A tryptophan on a helix near the end of the chain was the most distinctive residue of the binding site on the target, an archaeal HTH hxlR-type domain-containing protein. Variants of an 86-residue helical minibinder were compared against this site, each with its parent, the best design up to that point. Every structure and outcome below reflects a computed view of the interface, and none was measured at the bench.

Target sequence: MRATHGSALNLRSQIETHPHTEQVARLQQECDPVFARVDKLLALLNKSKLLHILYLLNAKQRPMRFTELKQLVDSSSTTVSRRLEELEKNGLITRRVVGTYPKTVEYNMTEDARCLAPTIQSMYDWIVERDVALV

Starting binder sequence: SGIRRALEEVIYEALRVALAAMILLSDENPSEELFERFVDELREAFREFLEELKRASRENSAEEAYRAFDRFMRRVQEIYRRYKSQ

Computed backbone of the complex, before any changes:
Amino acid sequence: MRATHGSALNLRSQIETHPHTEQVARLQQECDPVFARVDKLLALLNKSKLLHILYLLNAKQRPMRFTELKQLVDSSSTTVSRRLEELEKNGLITRRVVGTYPKTVEYNMTEDARCLAPTIQSMYDWIVERDVALV
Amino acid sequence: SGIRRALEEVIYEALRVALAAMILLSDENPSEELFERFVDELREAFREFLEELKRASRENSAEEAYRAFDRFMRRVQEIYRRYKSQ
Repeated sequence: MRATHGSALNLRSQIETHPHTEQVARLQQECDPVFARVDKLLALLNKSKLLHILYLLNAKQRPMRFTELKQLVDSSSTTVSRRLEELEKNGLITRRVVGTYPKTVEYNMTEDARCLAPTIQSMYDWIVERDVALV
Repeated sequence: SGIRRALEEVIYEALRVALAAMILLSDENPSEELFERFVDELREAFREFLEELKRASRENSAEEAYRAFDRFMRRVQEIYRRYKSQ
């Protein structure tokens, strides 16, 4: 599912009046499934740098090697390695050996993770383009 | 439909806020335990937000949906400030 761009101000400007009964039934049906997906997504991303790694793989649009990911994420080798293992375990990336002398490993997003890519990109761009203070 | 659109967009904006908070705290290189607790608190905030949206939907009130989002945003800000200071 592709994510849409928007801000809270844009959402508020879209308030409308509609017939009561049919509208309520459809909205209740749509709310619960979306929340379940959001909660699962947050749970899957419950370690630091997981979202950064997914963002980088999405932004580069190509497989990346471990050393490149480590440099761009600005974290320890141990942390990056653990994050990659967790993403692979959860089916969000694949690990592929592409050379044997020296041994070369590449990481890439799975199709499941690419369904989330527009959402991940939109949120990261939103933060980078704005001086968003959560303080 | 206006209420349906409001609910969908408010949920989507709330997701953006939560993920933004996670990116911002992740940049502070928190311990794994600290970050896990942070995410758990965000998930609890989302659960409460959903319950408020269910009420707004039953009352056919887009205004209540936006108020629920404002409360969620403030709660995420409070959670983030608390964890950033650690």

The starting binder could not be placed on the target with confidence.

## Candidate 1: D27->Y

Under the D27->Y substitution, in binder helix 1, interaction with the target was predicted to be disfavoured. Neither the aspartate nor the tyrosine version had a reliable pose, so no contact could explain the decline, and the starting design remained the parent.

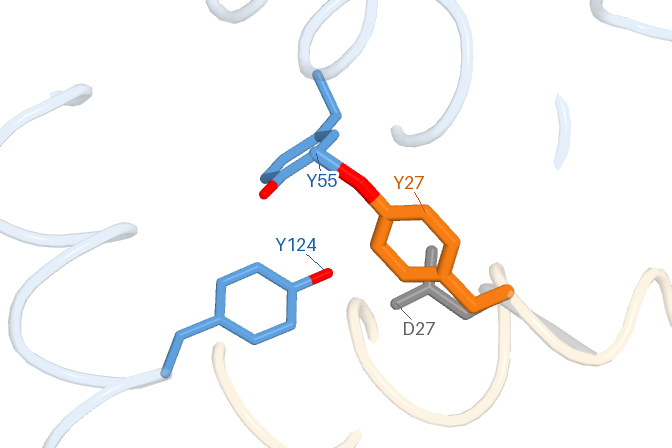
D27->Y, with the old binder laid onto the new pose, showing the old side chain in gray, the new one in orange and target Y55 and Y124 in blue. These views use one predicted model apiece and draw its polar contacts as dashes; the description keeps to bonds found in a majority of the models.

## Candidate 2: E13->N

When E13->N was modelled, the complex was essentially unaffected. Exchanging a helix 1 acid for a shorter, neutral amide left the binder's placement uncertain, and the substitution was not kept.

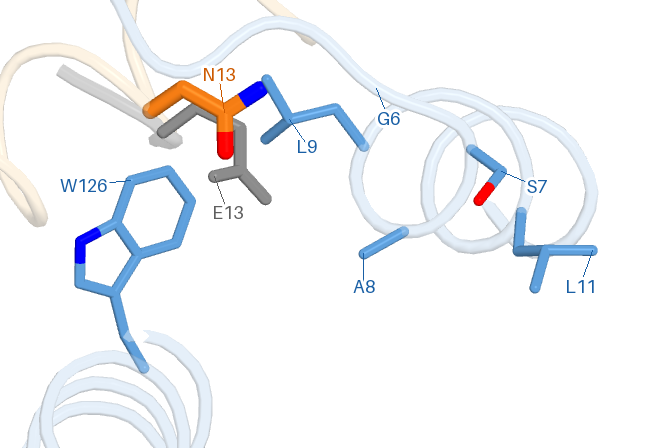
E13->N, shown with target L9, L11 and W126.

## Candidate 3: A20->L

Predicted binding strength for A20->L seemed level with that of the parent. A larger aliphatic side chain at this helix 1 position did not settle the binder on the target, and alanine was retained.

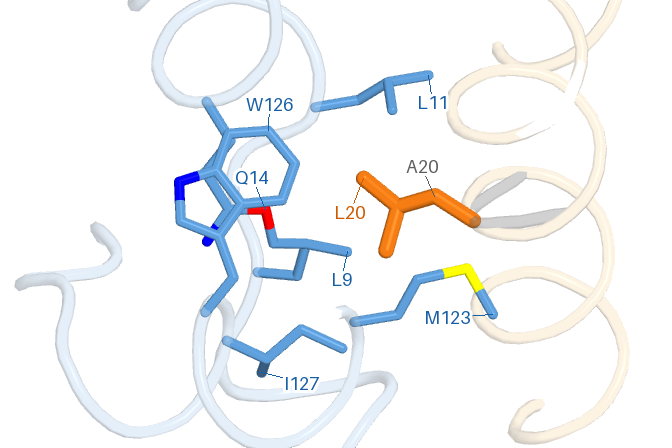
A20->L, with the old binder laid onto the new pose, shown with target residues including M123, W126 and I127.

## Candidate 4: I23->F/S57->L

With I23->F/S57->L made in the binder, predicted binding rose sharply, and a well-defined pose appeared. On helix 1, F23 lay against target L51, H52, Y55, M123, Y124 and I127, a largely aromatic and aliphatic pocket suited to a phenyl ring. On helix 2, L57 rested on target L27 and Q28, offering nonpolar surface that serine lacks. The pair may have anchored separate parts of the interface, although their shares of the gain were not resolved here. This candidate became the parent.

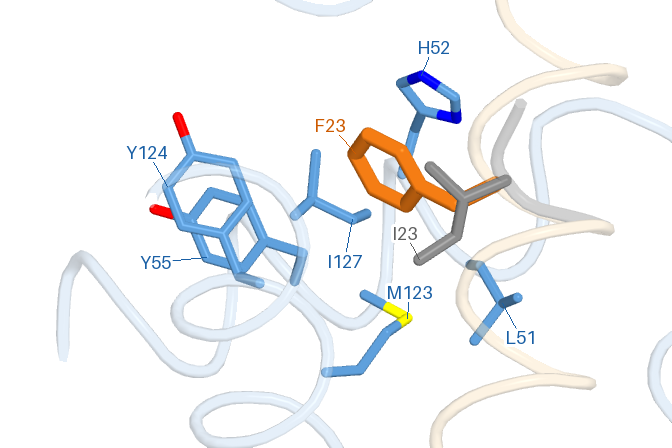
I23->F, shown with target L51, H52, Y55, M123, Y124 and I127.

## Candidate 5: F23->N

What happened with F23->N was that predicted binding fell steeply. The ring had occupied the pocket around target Y55 and M123, whereas the asparagine variant had no dependable pose. A small polar amide presumably could neither fill that space nor repay the cost of its burial.

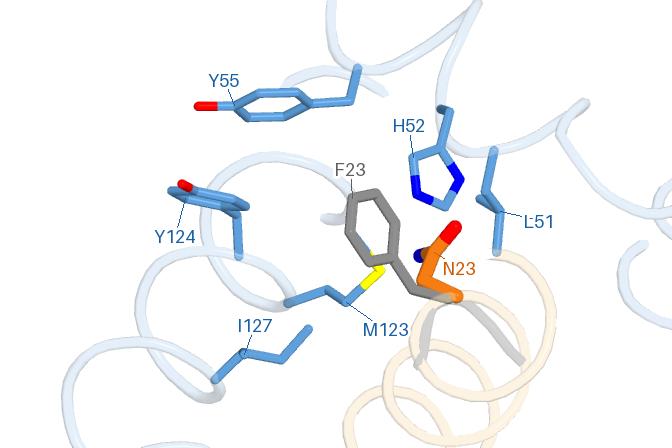
F23->N, laid onto the parent's pose, with target L51, H52, Y55, M123, Y124 and I127.

## Candidate 6: F35->D/E36->D

Under F35->D/E36->D, in helix 2, the modelled interaction was strongly disfavoured. In the parent, binder F35 covered target N46, K47 and S48, while E36 touched target N46 and formed a salt bridge with K47. With both aspartates, the binder could no longer be placed reliably. Loss of the aromatic surface, the shorter reach of the acid, or both could have been responsible.

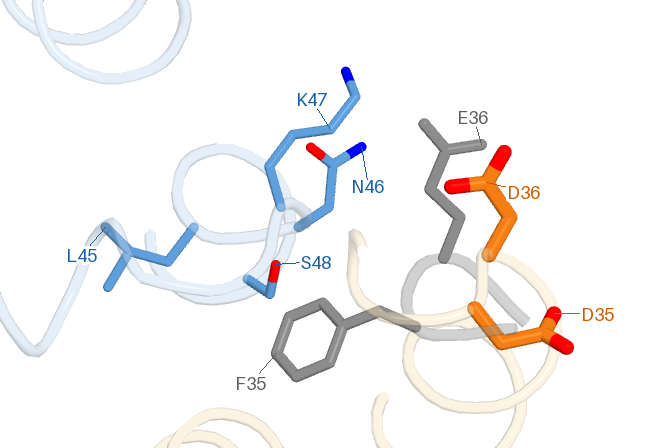
F35->D/E36->D, laid onto the parent's pose, with target L45, N46, K47 and S48.

## Candidate 7: F23->R/F49->I

When F23->R/F49->I was modelled, the complex was greatly destabilized. R23 still lay along target M123, Y124 and I127 and hydrogen-bonded to Y124, but lacked the ring's contacts with L51, H52 and Y55. Binder M22 also lost its contact with target L42, and binder D27 its hydrogen bond to target H52. On helix 2, I49 only grazed target F35, where F49 had made no consistent contact. A charge in the nonpolar pocket seemed the likelier cause, though this pair alone could not establish it.

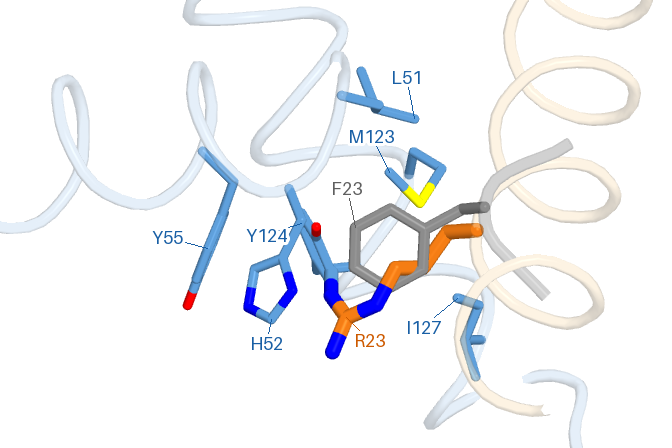
F23->R, shown with target L51, H52, Y55, M123, Y124 and I127.

## Candidate 8: E36->N

Computed binding strength for E36->N seemed far lower than for the parent. Asparagine gave up the salt bridge to target K47 and scarcely reached N46. The pose shifted, and binder Q77 parted from target L134. The glutamate's charge and length therefore appeared to help hold the binder in register.

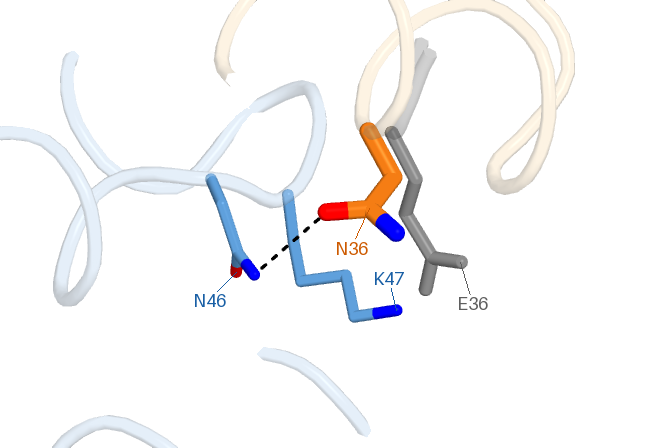
E36->N, shown with target N46 and K47.

## Candidate 9: A20->L/F49->Y

With A20->L/F49->Y in the binder, predicted binding stayed about where it was. L20 kept the alanine's contacts with target W126 and I127 and added M123, V132 and L134, while Y49 reached target F35. Binder I3 newly met target Q14 and L27, with a backbone hydrogen bond to Q14, but binder Y12 lost its hydrogen bond to target S122. The broader contact brought no evident advantage, and neither substitution was carried forward.

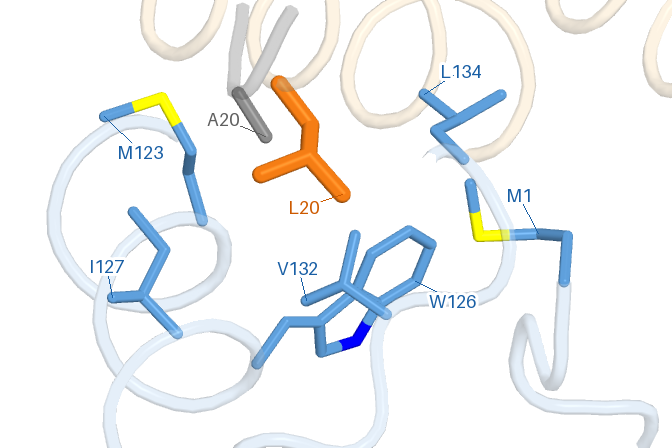
A20->L, shown with target residues including M123, W126, I127, V132 and L134.

## Candidate 10: R43->V/K54->F

The effect of R43->V/K54->F was that predicted binding went down. These helix 2 residues had formed salt bridges, R43 with target D39 and K54 with target D32. V43 kept contact with target A43 but not L42, F54 lay against target Q28 and F35, and binder R58 gained a contact with target V24. The new packing apparently did not make up for the lost charge pairs, although neither substitution was assessed alone.

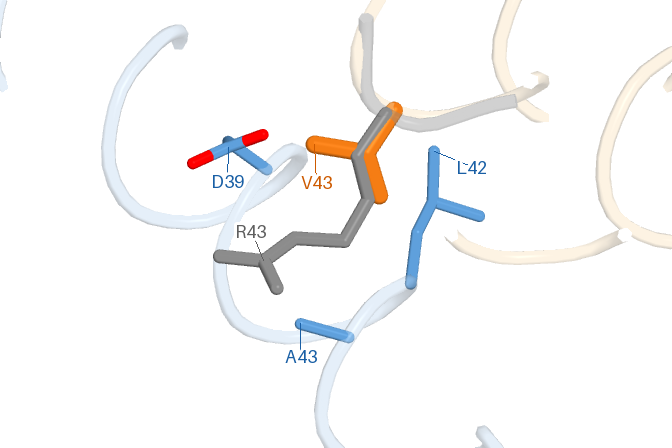
R43->V, shown with target D39, L42 and A43.

## Candidate 11: E13->I

Under E13->I, interaction with the target was predicted to be heavily disfavoured, and the pose became uncertain. E13 had only brushed target W126, so its contacts did not explain so large an effect. The neutral result with asparagine offered little guidance, having come from a parent that already lacked a settled pose.

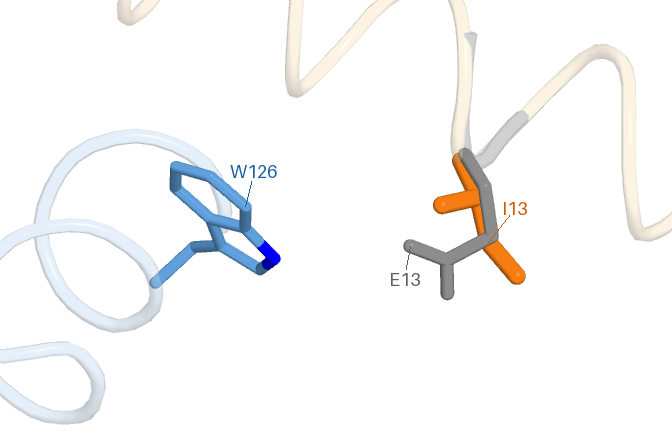
E13->I, laid onto the parent's pose, with target W126.

## Candidate 12: F23->R

When F23->R was modelled alone, the complex was severely destabilized, and the ring's fit among target L51, Y55 and their neighbours gave way to an uncertain placement. Arginine was thus enough to cause a large loss without F49->I. Together with the asparagine result, this suggested a pocket poorly suited to polar side chains, whether short or long.

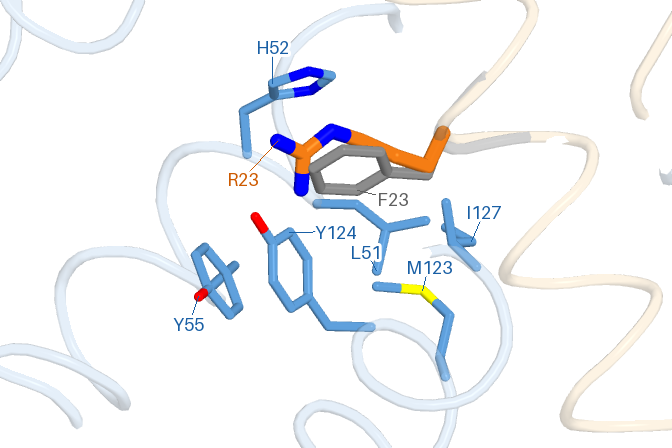
F23->R, laid onto the parent's pose, with target L51, H52, Y55, M123, Y124 and I127.

## Candidate 13: F35->R

Predicted binding strength for F35->R seemed much lower than for the parent. The binder's phenylalanine had lain across target N46, K47 and S48, but arginine yielded no trustworthy pose. A positive charge may have been unwelcome near target K47, K49 and R83. Since the candidate with aspartate here also fared badly, however, loss of the ring was the simpler shared explanation.

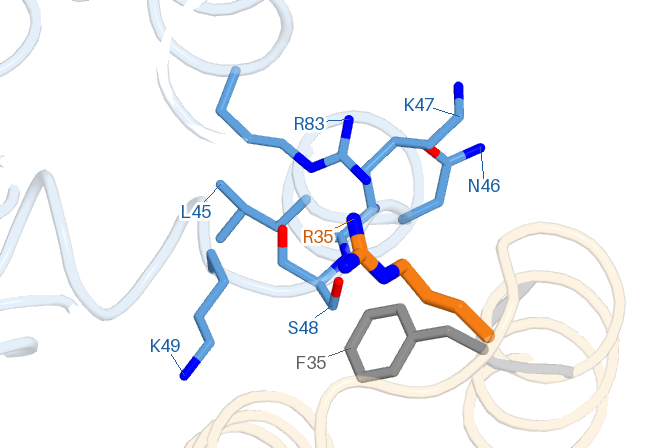
F35->R, laid onto the parent's pose, with target L45, N46, K47, S48, K49 and R83.

## Candidate 14: F49->V/Q77->K

With F49->V/Q77->K introduced, expected binding was about unchanged. Like phenylalanine, V49 made no persistent contact with the target. On helix 3, K77 leaned on target L134 as glutamine had, probably through the methylene groups common to both. The parent was retained.

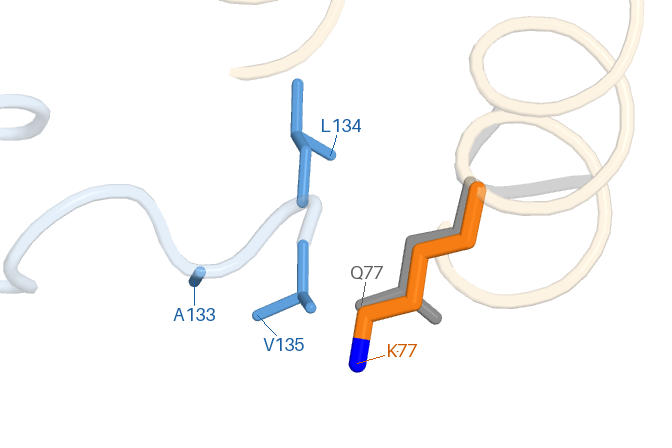
Q77->K, shown with target A133, L134 and V135.

## Candidate 15: R16->I

What happened with R16->I was that predicted binding went up. On helix 1, arginine had touched target S122 and W126 and hydrogen-bonded to S122. Isoleucine gave up that bond, but kept both contacts and added target T119 and M123. A compact, branched hydrocarbon probably fitted this helical face better than a flexible cation. The gain came although binder F23 lost contact with target Y124 and binder R47 lost its salt bridge to target D39. This candidate became the parent.

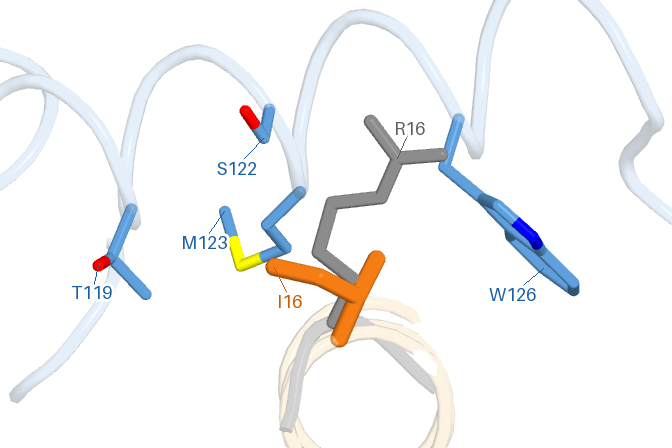
R16->I, shown with target T119, S122, M123 and W126.

## Candidate 16: L50->F

Under L50->F, in helix 2, the modelled interaction was favoured. Leucine had touched only target F35, whereas phenylalanine met both V34 and F35. The larger ring plausibly covered this nonpolar patch more fully, and the substitution was kept.

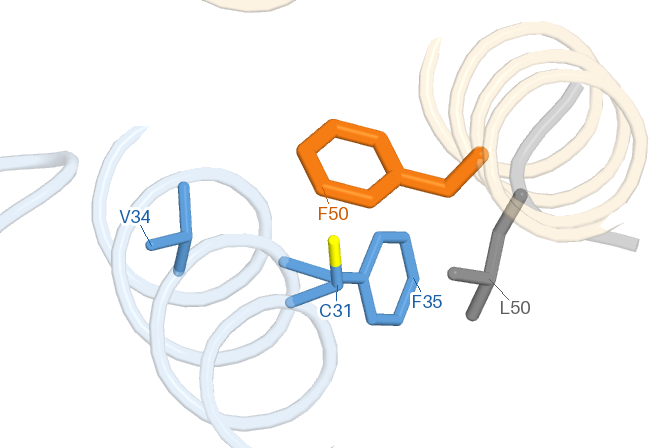
L50->F, shown with target C31, V34 and F35.

## The preferred design and its interface

Candidate 16 was the best design overall. It carried R16->I/I23->F/L50->F/S57->L, had a confidently modelled interface, and was predicted to bind far better than the start.

Final binder sequence: SGIRRALEEVIYEALIVALAAMFLLSDENPSEELFERFVDELREAFREFFEELKRALRENSAEEAYRAFDRFMRRVQEIYRRYKSQ

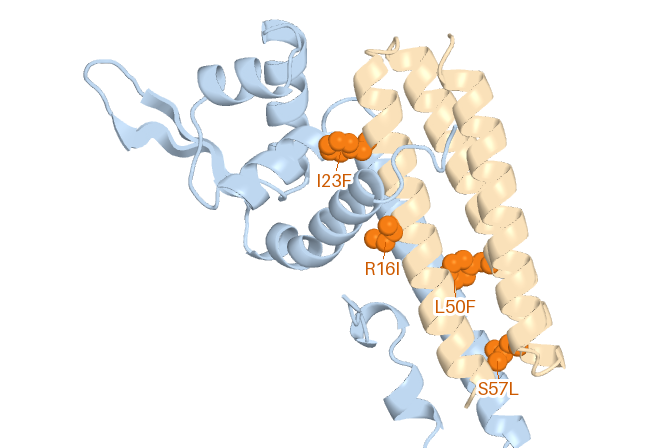
The whole final complex, with the target in pale blue, the binder in pale orange and the side chains that differ from the start as orange spheres.

On binder helix 1, the predictions favoured an aromatic ring at position 23, in the pocket of target L51, H52, Y55, M123 and I127, and a branched nonpolar residue at 16, beside target M123 and W126. On helix 2, they favoured phenylalanine at 35 over target N46 to S48, and at 50 against target V34 and F35. Leucine at 57 lay on target L27 and Q28, but was never assessed apart from F23.

Around this packing, the predictions favoured keeping binder R43 and K54, tested only together, opposite target D39 and D32. They also favoured glutamate at 36, although its salt bridge to target K47 was not among the final contacts, and glutamate over isoleucine at 13, for reasons that remained unclear. The changes tried at binder positions 20, 49 and 77 made little difference. The choices to avoid, on this computed evidence, were polar or charged replacements for the rings at 23 and 35, a shorter side chain at 36, and trading the helix 2 salt bridges for nonpolar contact.